Student: How can a nanobody grip a site made of strand and loop, where greasy side chains need covering and exposed backbone needs hydrogen-bond partners? The target is a bacterial phosphate ABC transporter substrate-binding protein.

Target sequence: MATIASAGSIAVITGADGKGVGVSKDEIANIYLGNSSTYGNDITANPVDHSTGSATRKKFLKAVIGKSEQDFARHWSTRRFSGRGNPPKQLSGDSAVKRWVAENPDAIGYIDGKSMDKTVKLLLIIP

Starting nanobody: QVQLQESGGGLVQAGGSLRLSCAASGRIPSDITIGWFRQAPGKEREFVATIRWSDGSTYYTDSVKGRFTISRDNAKNTVYLQMNSLKPDDTAVYYCAALNGLYNGEIRDFLVQYWGQGTQVTVSS

The two are predicted to dock like this:
Amino acid sequence: MATIASAGSIAVITGADGKGVGVSKDEIANIYLGNSSTYGNDITANPVDHSTGSATRKKFLKAVIGKSEQDFARHWSTRRFSGRGNPPKQLSGDSAVKRWVAENPDAIGYIDGKSMDKTVKLLLIIP
Amino acid sequence: QVQLQESGGGLVQAGGSLRLSCAASGRIPSDITIGWFRQAPGKEREFVATIRWSDGSTYYTDSVKGRFTISRDNAKNTVYLQMNSLKPDDTAVYYCAALNGLYNGEIRDFLVQYWGQGTQVTVSS
């Protein structure tokens, strides 16, 4: 029986037509923190997020960024107050994230590894 | 980008052994997982084995456990698949495969970011 032994994993994704370069965990973190708008060799990255409170979001923030949801909110509150951008757009659930990155060429998102399918392209998988 | 080149395929009698090599080149991420898939004529490509580059952790599909061993040589950027006690059912094109990240377990083919060209293994009875 084939299993997705990646239960609890996070897959960072882009659209199926996106460039297939690998990214580091630090590059992803910088994109979600607003410190960079690109990865790899200047590939544009427009990040999308999950809804506040979701298990997938809490796991992603801790594993990739090293922050709680509260700390992430504080980070972005400070940046918005000083005019340095807005937090990533939030979407509700893995299906919405997959649809968005499939339809938006520069978008980058994350999903539970169990939700991976052929409609999106993997950039990084994190246990 | 990562490029993968397989070698070591051929014809062997049942019960025999072969060692496949997969040489990786290009910009190899430190957190890469490399493995092998195979495709028999008329069948879907199926997972065989993986090894995590950073720590050497391995995972095997059930049908090859105890007979196949995946290993790595970091100095040569090469992954090996030692295939012992070969059976006619092992006949297939064997593909080296890689994905970015630390992964342990069976890999679905759509997670693979980089494929090699394949090498034919034929096990005669």
């Amino acid at each position: 029986m084939a299993t997705i032994a990646s239960a609890g994993s996070i897959a960072v994704i882009t659209g199926a037509d996106g460039k297939g370069v690998g990214v580091s965990k630090d590059e992803i973190a910088n994109i979600y923190l607003g410190n960079s708008s690109t990865y790899g060799n200047d590939i544009t990255a427009n990040p999308v997020d999950h809804s506040t409170g979701s298990a997938t979001r809490k796991k992603f923030l801790k594993a990739v960024i090293g922050k709680s949801e509260q700390d992430f909110a504080r980070h972005w509150s400070t940046r918005r107050f000083s005019g340095r951008g807005n937090p990533p757009k939030q979407l509700s659930g893995d299906s919405a994230v997959k649809r968005w990155v499939a339809e938006n060429p520069d978008a980058i998102g994350y999903i539970d590894g169990k939700s991976m399918d052929k409609t999106v392209k993997l950039l990084l998988i994190i246990p | 980008q990562v490029q993968l080149q397989e070698s070591g395929g051929g014809l062997v009698q049942a019960g025999g052994s072969l060692r496949l090599s997969c040489a990786a080149s290009g910009r190899i991420p430190s957190d890469i997982t490399i493995g092998w898939f195979r495709q028999a004529p008329g069948k879907e490509r199926e997972f065989v084995a993986t090894i995590r580059w950073s720590d050497g952790s391995t995972y095997y599909t059930d049908s090859v456990k105890g007979r196949f061993t995946i290993s790595r040589d970091n100095a040569k950027n090469t992954v090996y698949l030692q295939m012992n006690s070969l059976k006619p059912d092992d006949t297939a094109v064997y593909y080296c495969a890689a994905l970015n990240g630390l992964y342990n377990g069976e890999i679905r083919d759509f997670l693979v970011q980089y494929w090699g060209q394949g090498t034919q293994v034929t096990v005669s009875s």

Tutor: It has to supply both kinds of chemistry in the same small space. All structures and binding effects here are predictions, not measurements. Numbering runs sequentially along each chain, with no antibody scheme. Each step makes swaps in the nanobody and is compared with the reference, the best design so far.

Student: What does L111F do?

Tutor: Leu111, in the CDR3 loop, rests against target Met116. The swap is predicted to be advantageous and becomes the reference. Phe111 keeps Met116 and also reaches target Ile125, as does binder Leu99. The broader ring probably covers these hydrophobic side chains more fully.

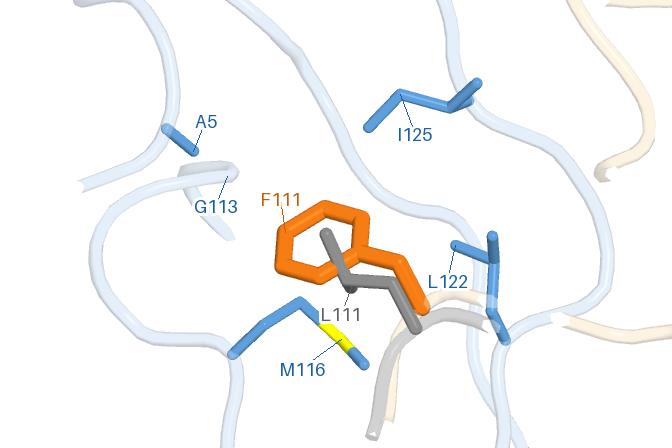
L111F near target Met116, Leu122 and Ile125, with the old side chain gray, the new one orange and target residues blue. In every panel, a dashed line is a polar contact in that particular model; the text goes by what most predictions agree on, which may be fewer bonds.

Student: And N104S?

Tutor: Asn104, in CDR3, only grazes target Ser6. The swap is predicted to be tolerated, with little change, so the reference stays. Serine makes no lasting contact, suggesting that the amide contributes little.

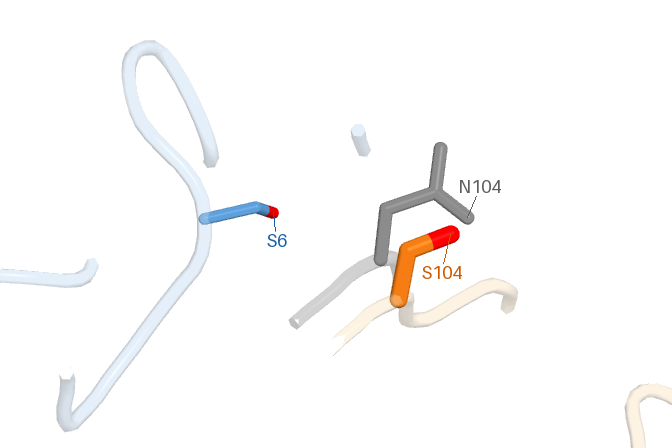
N104S beside target Ser6.

Student: What about N100F+G105Y?

Tutor: Both lie in CDR3. Asn100 touches target Gly22 and hydrogen-bonds to the backbone of Val23, Leu123 and Ile125, while Gly105 has no regular partner. Predicted binding is much weaker, and no reliable complex emerges. Phenylalanine lacks side-chain hydrogen bonding, and tyrosine may restrict a flexible glycine position, but either swap could be responsible.

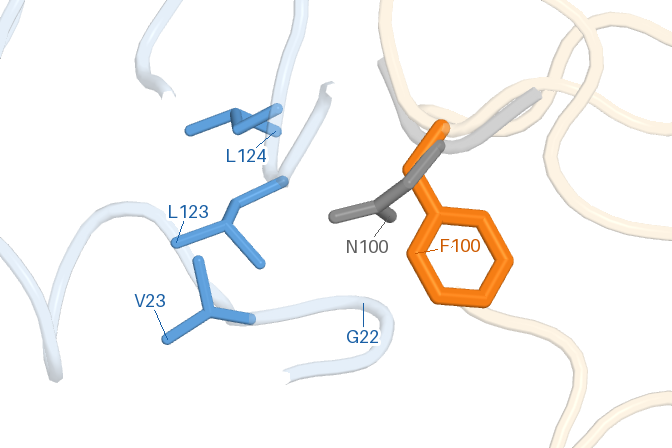
N100F overlaid on the reference pose, near target Gly22, Val23, Leu123 and Leu124.

Student: How does L99H+G101N fare?

Tutor: In CDR3, Leu99 leans on target Ile125, and Gly101 brushes Leu124 and Ile125. The pair is predicted to be severely damaging, leaving the binding geometry uncertain. Both swaps put polar groups beside hydrophobic residues, which may be costly.

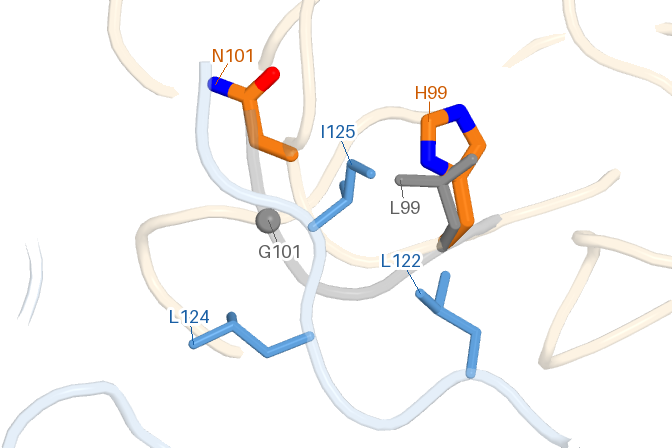
L99H+G101N overlaid on the reference pose, near target Leu122, Leu124 and Ile125.

Student: What happens with R108L+F111L?

Tutor: Arg108, in CDR3, has no persistent contact here, while Phe111 covers target Met116 and Ile125. This is expected to be a far weaker binder, with no dependable placement. Returning to Leu111 presumably surrenders the earlier gain, though Leu108 may add to the loss.

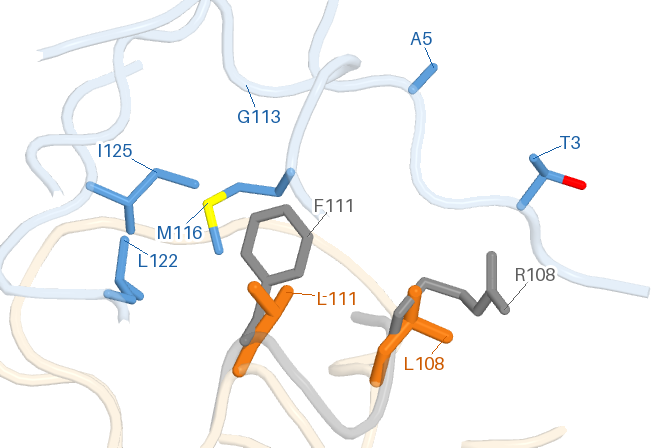
R108L+F111L near target Thr3, Ala5, Met116 and Ile125.

Student: And F111P+Y114I?

Tutor: Besides that same ring, this replaces CDR3's Tyr114, which hydrogen-bonds to the backbone of target Gly22. Predicted affinity is far lower, and the arrangement is unresolved. Proline could distort the loop, and isoleucine offers no polar side chain, but their effects cannot be separated.

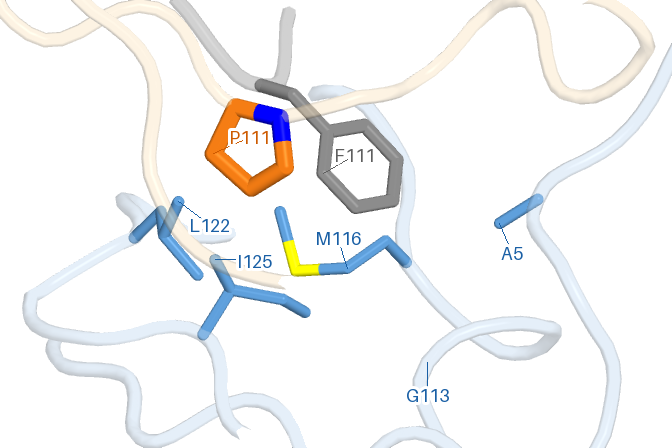
F111P overlaid on the reference pose, near target Met116, Leu122 and Ile125.

Student: What does F111V do alone?

Tutor: It replaces the ring spanning target Met116 and Ile125, and is predicted to weaken binding greatly. No trustworthy pose remains. Valine is hydrophobic but short, so this position probably needs reach as well as greasiness.

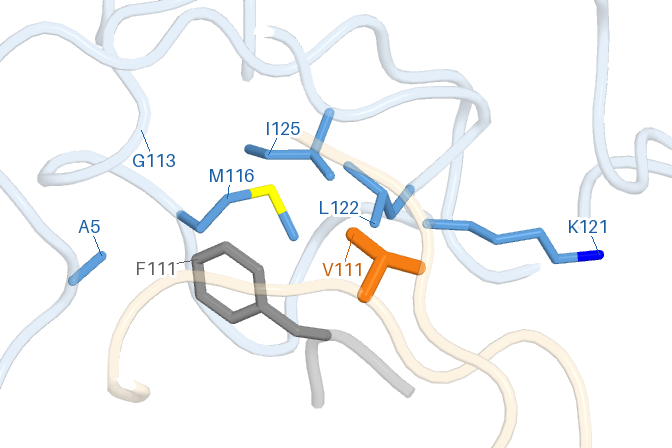
F111V overlaid on the reference pose, near target Ala5, Met116, Leu122 and Ile125.

Student: How about Q113V?

Tutor: Gln113, in CDR3, lies against target Leu122 and hydrogen-bonds to the backbone of Leu122 and Leu123. The swap is predicted to be highly damaging, with no settled binding mode. Valine's side chain cannot make hydrogen bonds, so the amide likely helps anchor the loop to this strand.

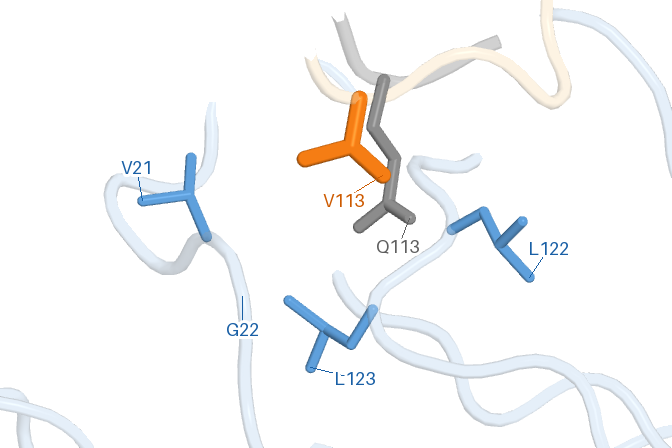
Q113V near target Val21, Gly22, Leu122 and Leu123.

Student: What comes of N100S+R108P?

Tutor: Asn100 bonds to the backbone of target Val23, Leu123 and Ile125, and Arg108 has no stable partner. Predicted binding is stronger, making this the reference. Ser100 keeps the Val23 and Ile125 bonds, loses the Leu123 bond and gains contact with Leu124. Binder Phe111 now meets target Leu122, while Leu99 and Gln113 each give up some packing. Pro108 makes no steady contact but might stiffen the loop. Neither swap can take the credit alone.

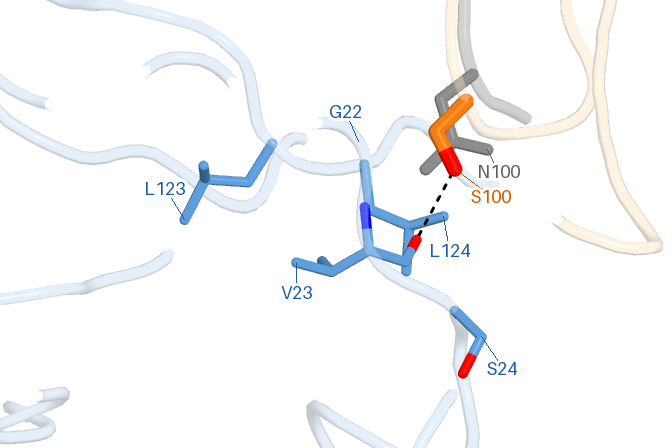
N100S near target Gly22, Val23, Leu123 and Leu124.

Student: And R27K+F111P?

Tutor: Arg27, in CDR1, just skims target Gly40, while Phe111 sits against Met116 and Leu122. Predicted affinity is much lower, without a credible complex. Losing the ring is the likelier cause, given the valine result, although Lys27 is not tested separately.

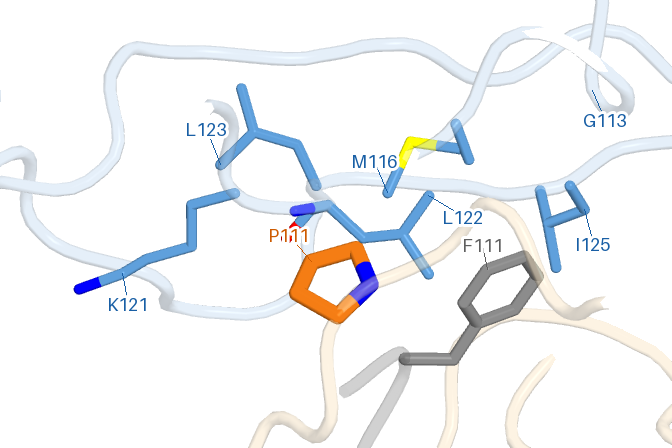
F111P overlaid on the reference pose, near target Met116, Leu122 and Ile125.

Student: What about Y103W+Y114L?

Tutor: Tyr103, in CDR3, contacts target Ile125. Tyr114 lies against Val21 and Gly22 and bonds to the latter's backbone. The pair is predicted to weaken binding sharply. Trp103 retains Ile125 and adds Ala5, but Leu114 holds on to nothing. That loss may outweigh the added packing, or tryptophan may itself fit poorly.

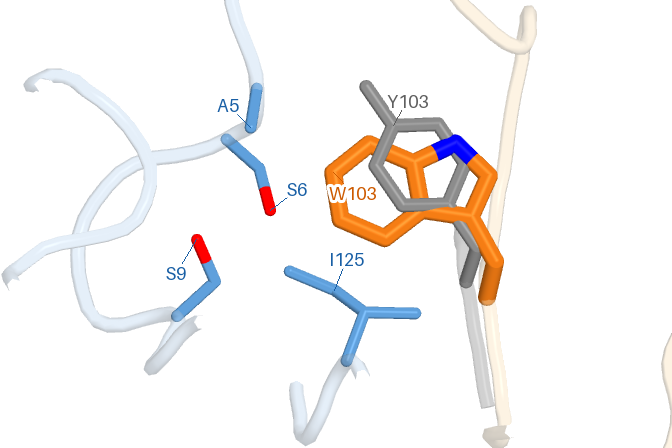
Y103W near target Ala5, Ser6, Ser9 and Ile125.

Student: How does G101N+Y103F do?

Tutor: Gly101 lightly touches target Leu124 and Ile125, and Tyr103 rests on Ile125. The variant is expected to be a much weaker binder, and its position is uncertain. Asn101 has now appeared in two damaging pairs, hinting at a poor fit beside the strand, though the missing tyrosine hydroxyl could also matter.

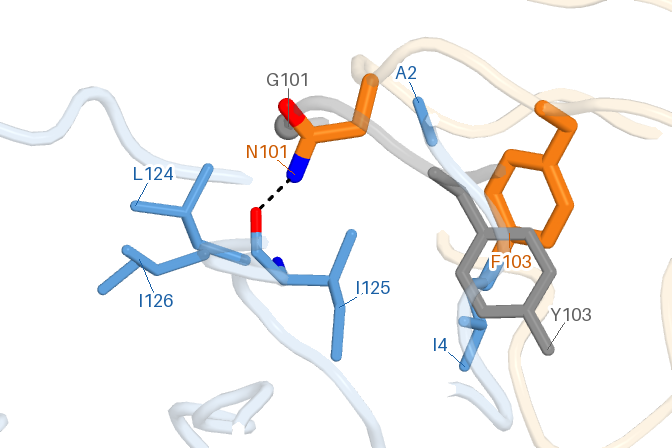
G101N+Y103F near target Leu124, Ile125 and Ile126.

Student: And L99V+Y114R?

Tutor: Leu99 now only grazes target Leu122 and Ile125, while Tyr114 engages Val21 and Gly22. Predicted binding is weaker. Val99 keeps the same faint contacts, but Arg114 finds no lasting partner. That points tentatively to position 114, where a flexible, charged chain may be a poor substitute for a flat ring.

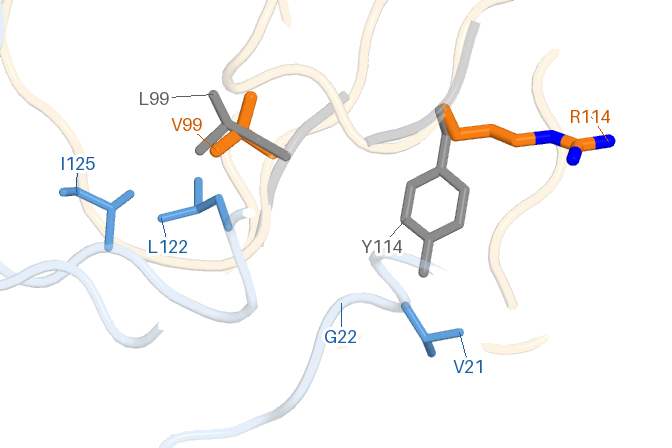
L99V+Y114R near target Val21, Gly22, Leu122 and Ile125.

Student: What does G101E+L102R do?

Tutor: Gly101 skims target Leu124 and Ile125. Its neighbour Leu102 touches Pro127 and pairs backbone to backbone with Ile125. The swaps are predicted to be very damaging, yielding no convincing pose. Charges against this hydrophobic stretch would probably lose water without finding partners.

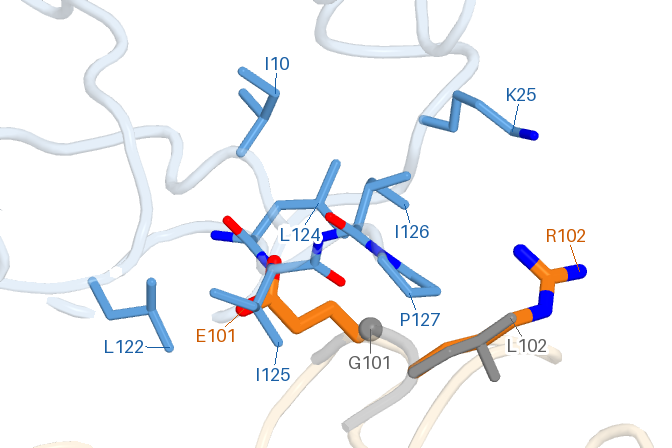
G101E+L102R overlaid on the reference pose, near target Leu124, Ile125 and Pro127.

Student: What about S100A+G101L?

Tutor: Ser100 contacts target Gly22 and Leu124 and bonds to the Val23 and Ile125 backbone, with Gly101 close by. Predicted affinity is lower, and the nanobody shifts. Leu101 meets target Ile125 and Pro127, and other CDR3 residues reach Ile4, but both Ala100 and Leu102 lose their backbone bonds to Ile125. The new hydrophobic contacts apparently fail to make up for the disrupted pairing.

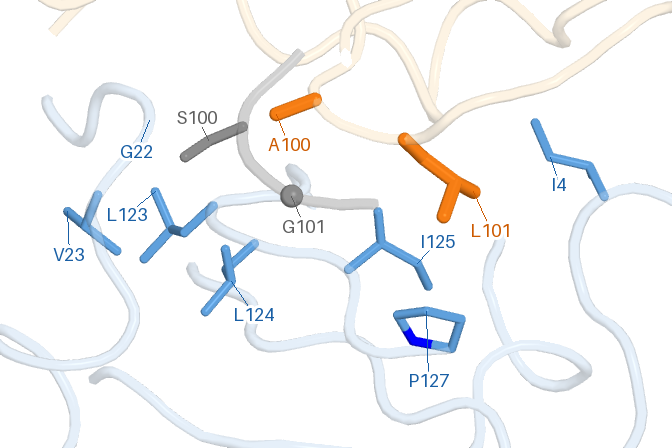
S100A+G101L near target Ile4, Val23, Ile125 and Pro127.

Student: And F110Y?

Tutor: Phe110, in CDR3, lies along target Met116, Asp117 and Lys118. The swap is predicted to be tolerated, with binding about unchanged, and is not kept. Tyrosine touches the same residues, so the hydroxyl seems to add little.

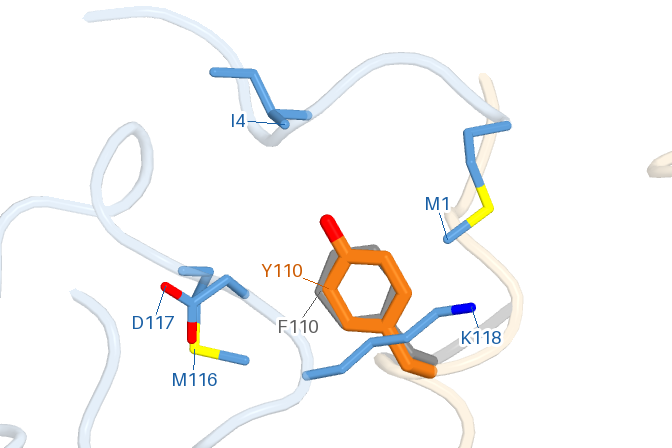
F110Y near target Met116, Asp117 and Lys118.

Student: How does T33I+S100Y fare?

Tutor: Thr33, in CDR1, has no consistent contact. Ser100 touches target Gly22 and Leu124 and bonds to Val23 and Ile125. The pair is predicted to strengthen binding and becomes the reference. Tyr100 gives up the Val23 bond but keeps the Ile125 pairing and spreads across Gly22, Val23, Ser24 and Leu124. Ile33 just reaches Ile125. Binder Asp31 and Leu102 now engage target Lys25, while Tyr114 releases Gly22. Broader coverage may explain the gain, and it makes ring size alone an unlikely explanation for the N100F+G105Y result.

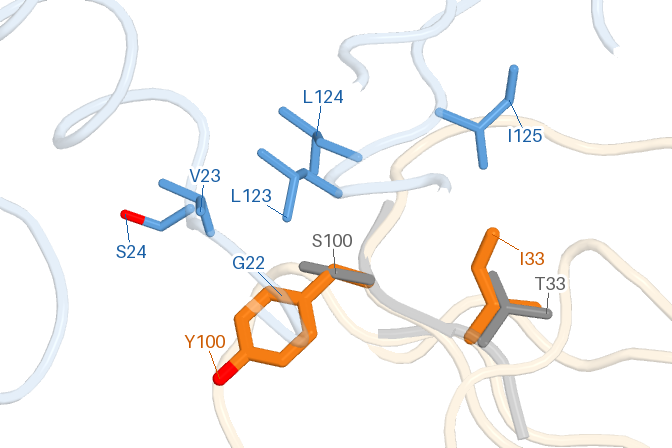
T33I+S100Y near target Gly22, Val23, Ser24, Leu124 and Ile125.

Student: And Y100S+F110Y?

Tutor: Tyr100 covers target Gly22 through Ser24 and Leu124, and Phe110 lines Met116 through Lys118. This is expected to be a weaker binder, so the reference stays. Ser100 regains the Val23 bond but covers less, and binder Gln113 and Tyr114 lose target Val21. Tyr110 keeps its contacts and was neutral earlier, so removing Tyr100 is the probable cause.

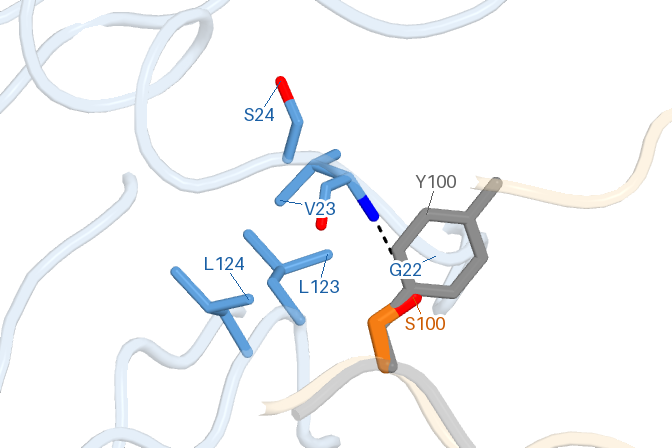
Y100S near target Gly22, Val23, Ser24 and Leu124.

Student: Which design is best overall?

Tutor: The one carrying T33I+N100Y+R108P+L111F. Its predicted binding is much stronger than the start's, and its interface is modelled with confidence.

Final nanobody: QVQLQESGGGLVQAGGSLRLSCAASGRIPSDIIIGWFRQAPGKEREFVATIRWSDGSTYYTDSVKGRFTISRDNAKNTVYLQMNSLKPDDTAVYYCAALYGLYNGEIPDFFVQYWGQGTQVTVSS

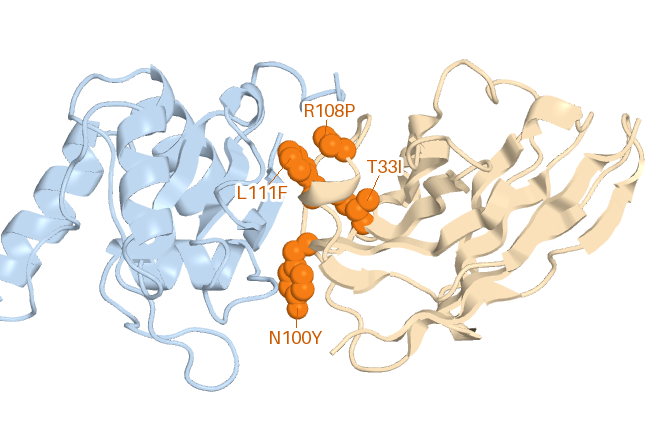
The final complex, with the target pale blue, the binder pale orange and side chains that differ from the start as orange spheres.

Student: So what does this target want from a binder?

Tutor: The predictions favor a CDR3 that pairs with exposed backbone and covers the hydrophobic residues around it. Binder positions 100, 102 and 103 make backbone bonds with target Ile125, and Gln113 supplies an amide for the backbone around Leu122 and Leu123. Position 111 favors phenylalanine, which spans target Ala5, Met116, Leu122 and Ile125. Tyrosine appears to suit position 100, over target Gly22 through Ser24, and either phenylalanine or tyrosine serves at 110.

The predictions argue against shrinking Phe111, removing the Gln113 amide or trading backbone pairing for extra packing. They also favor keeping Gly101 and Tyr114 and avoiding polar or charged replacements beside target Leu124 and Ile125, though that evidence comes only from paired swaps.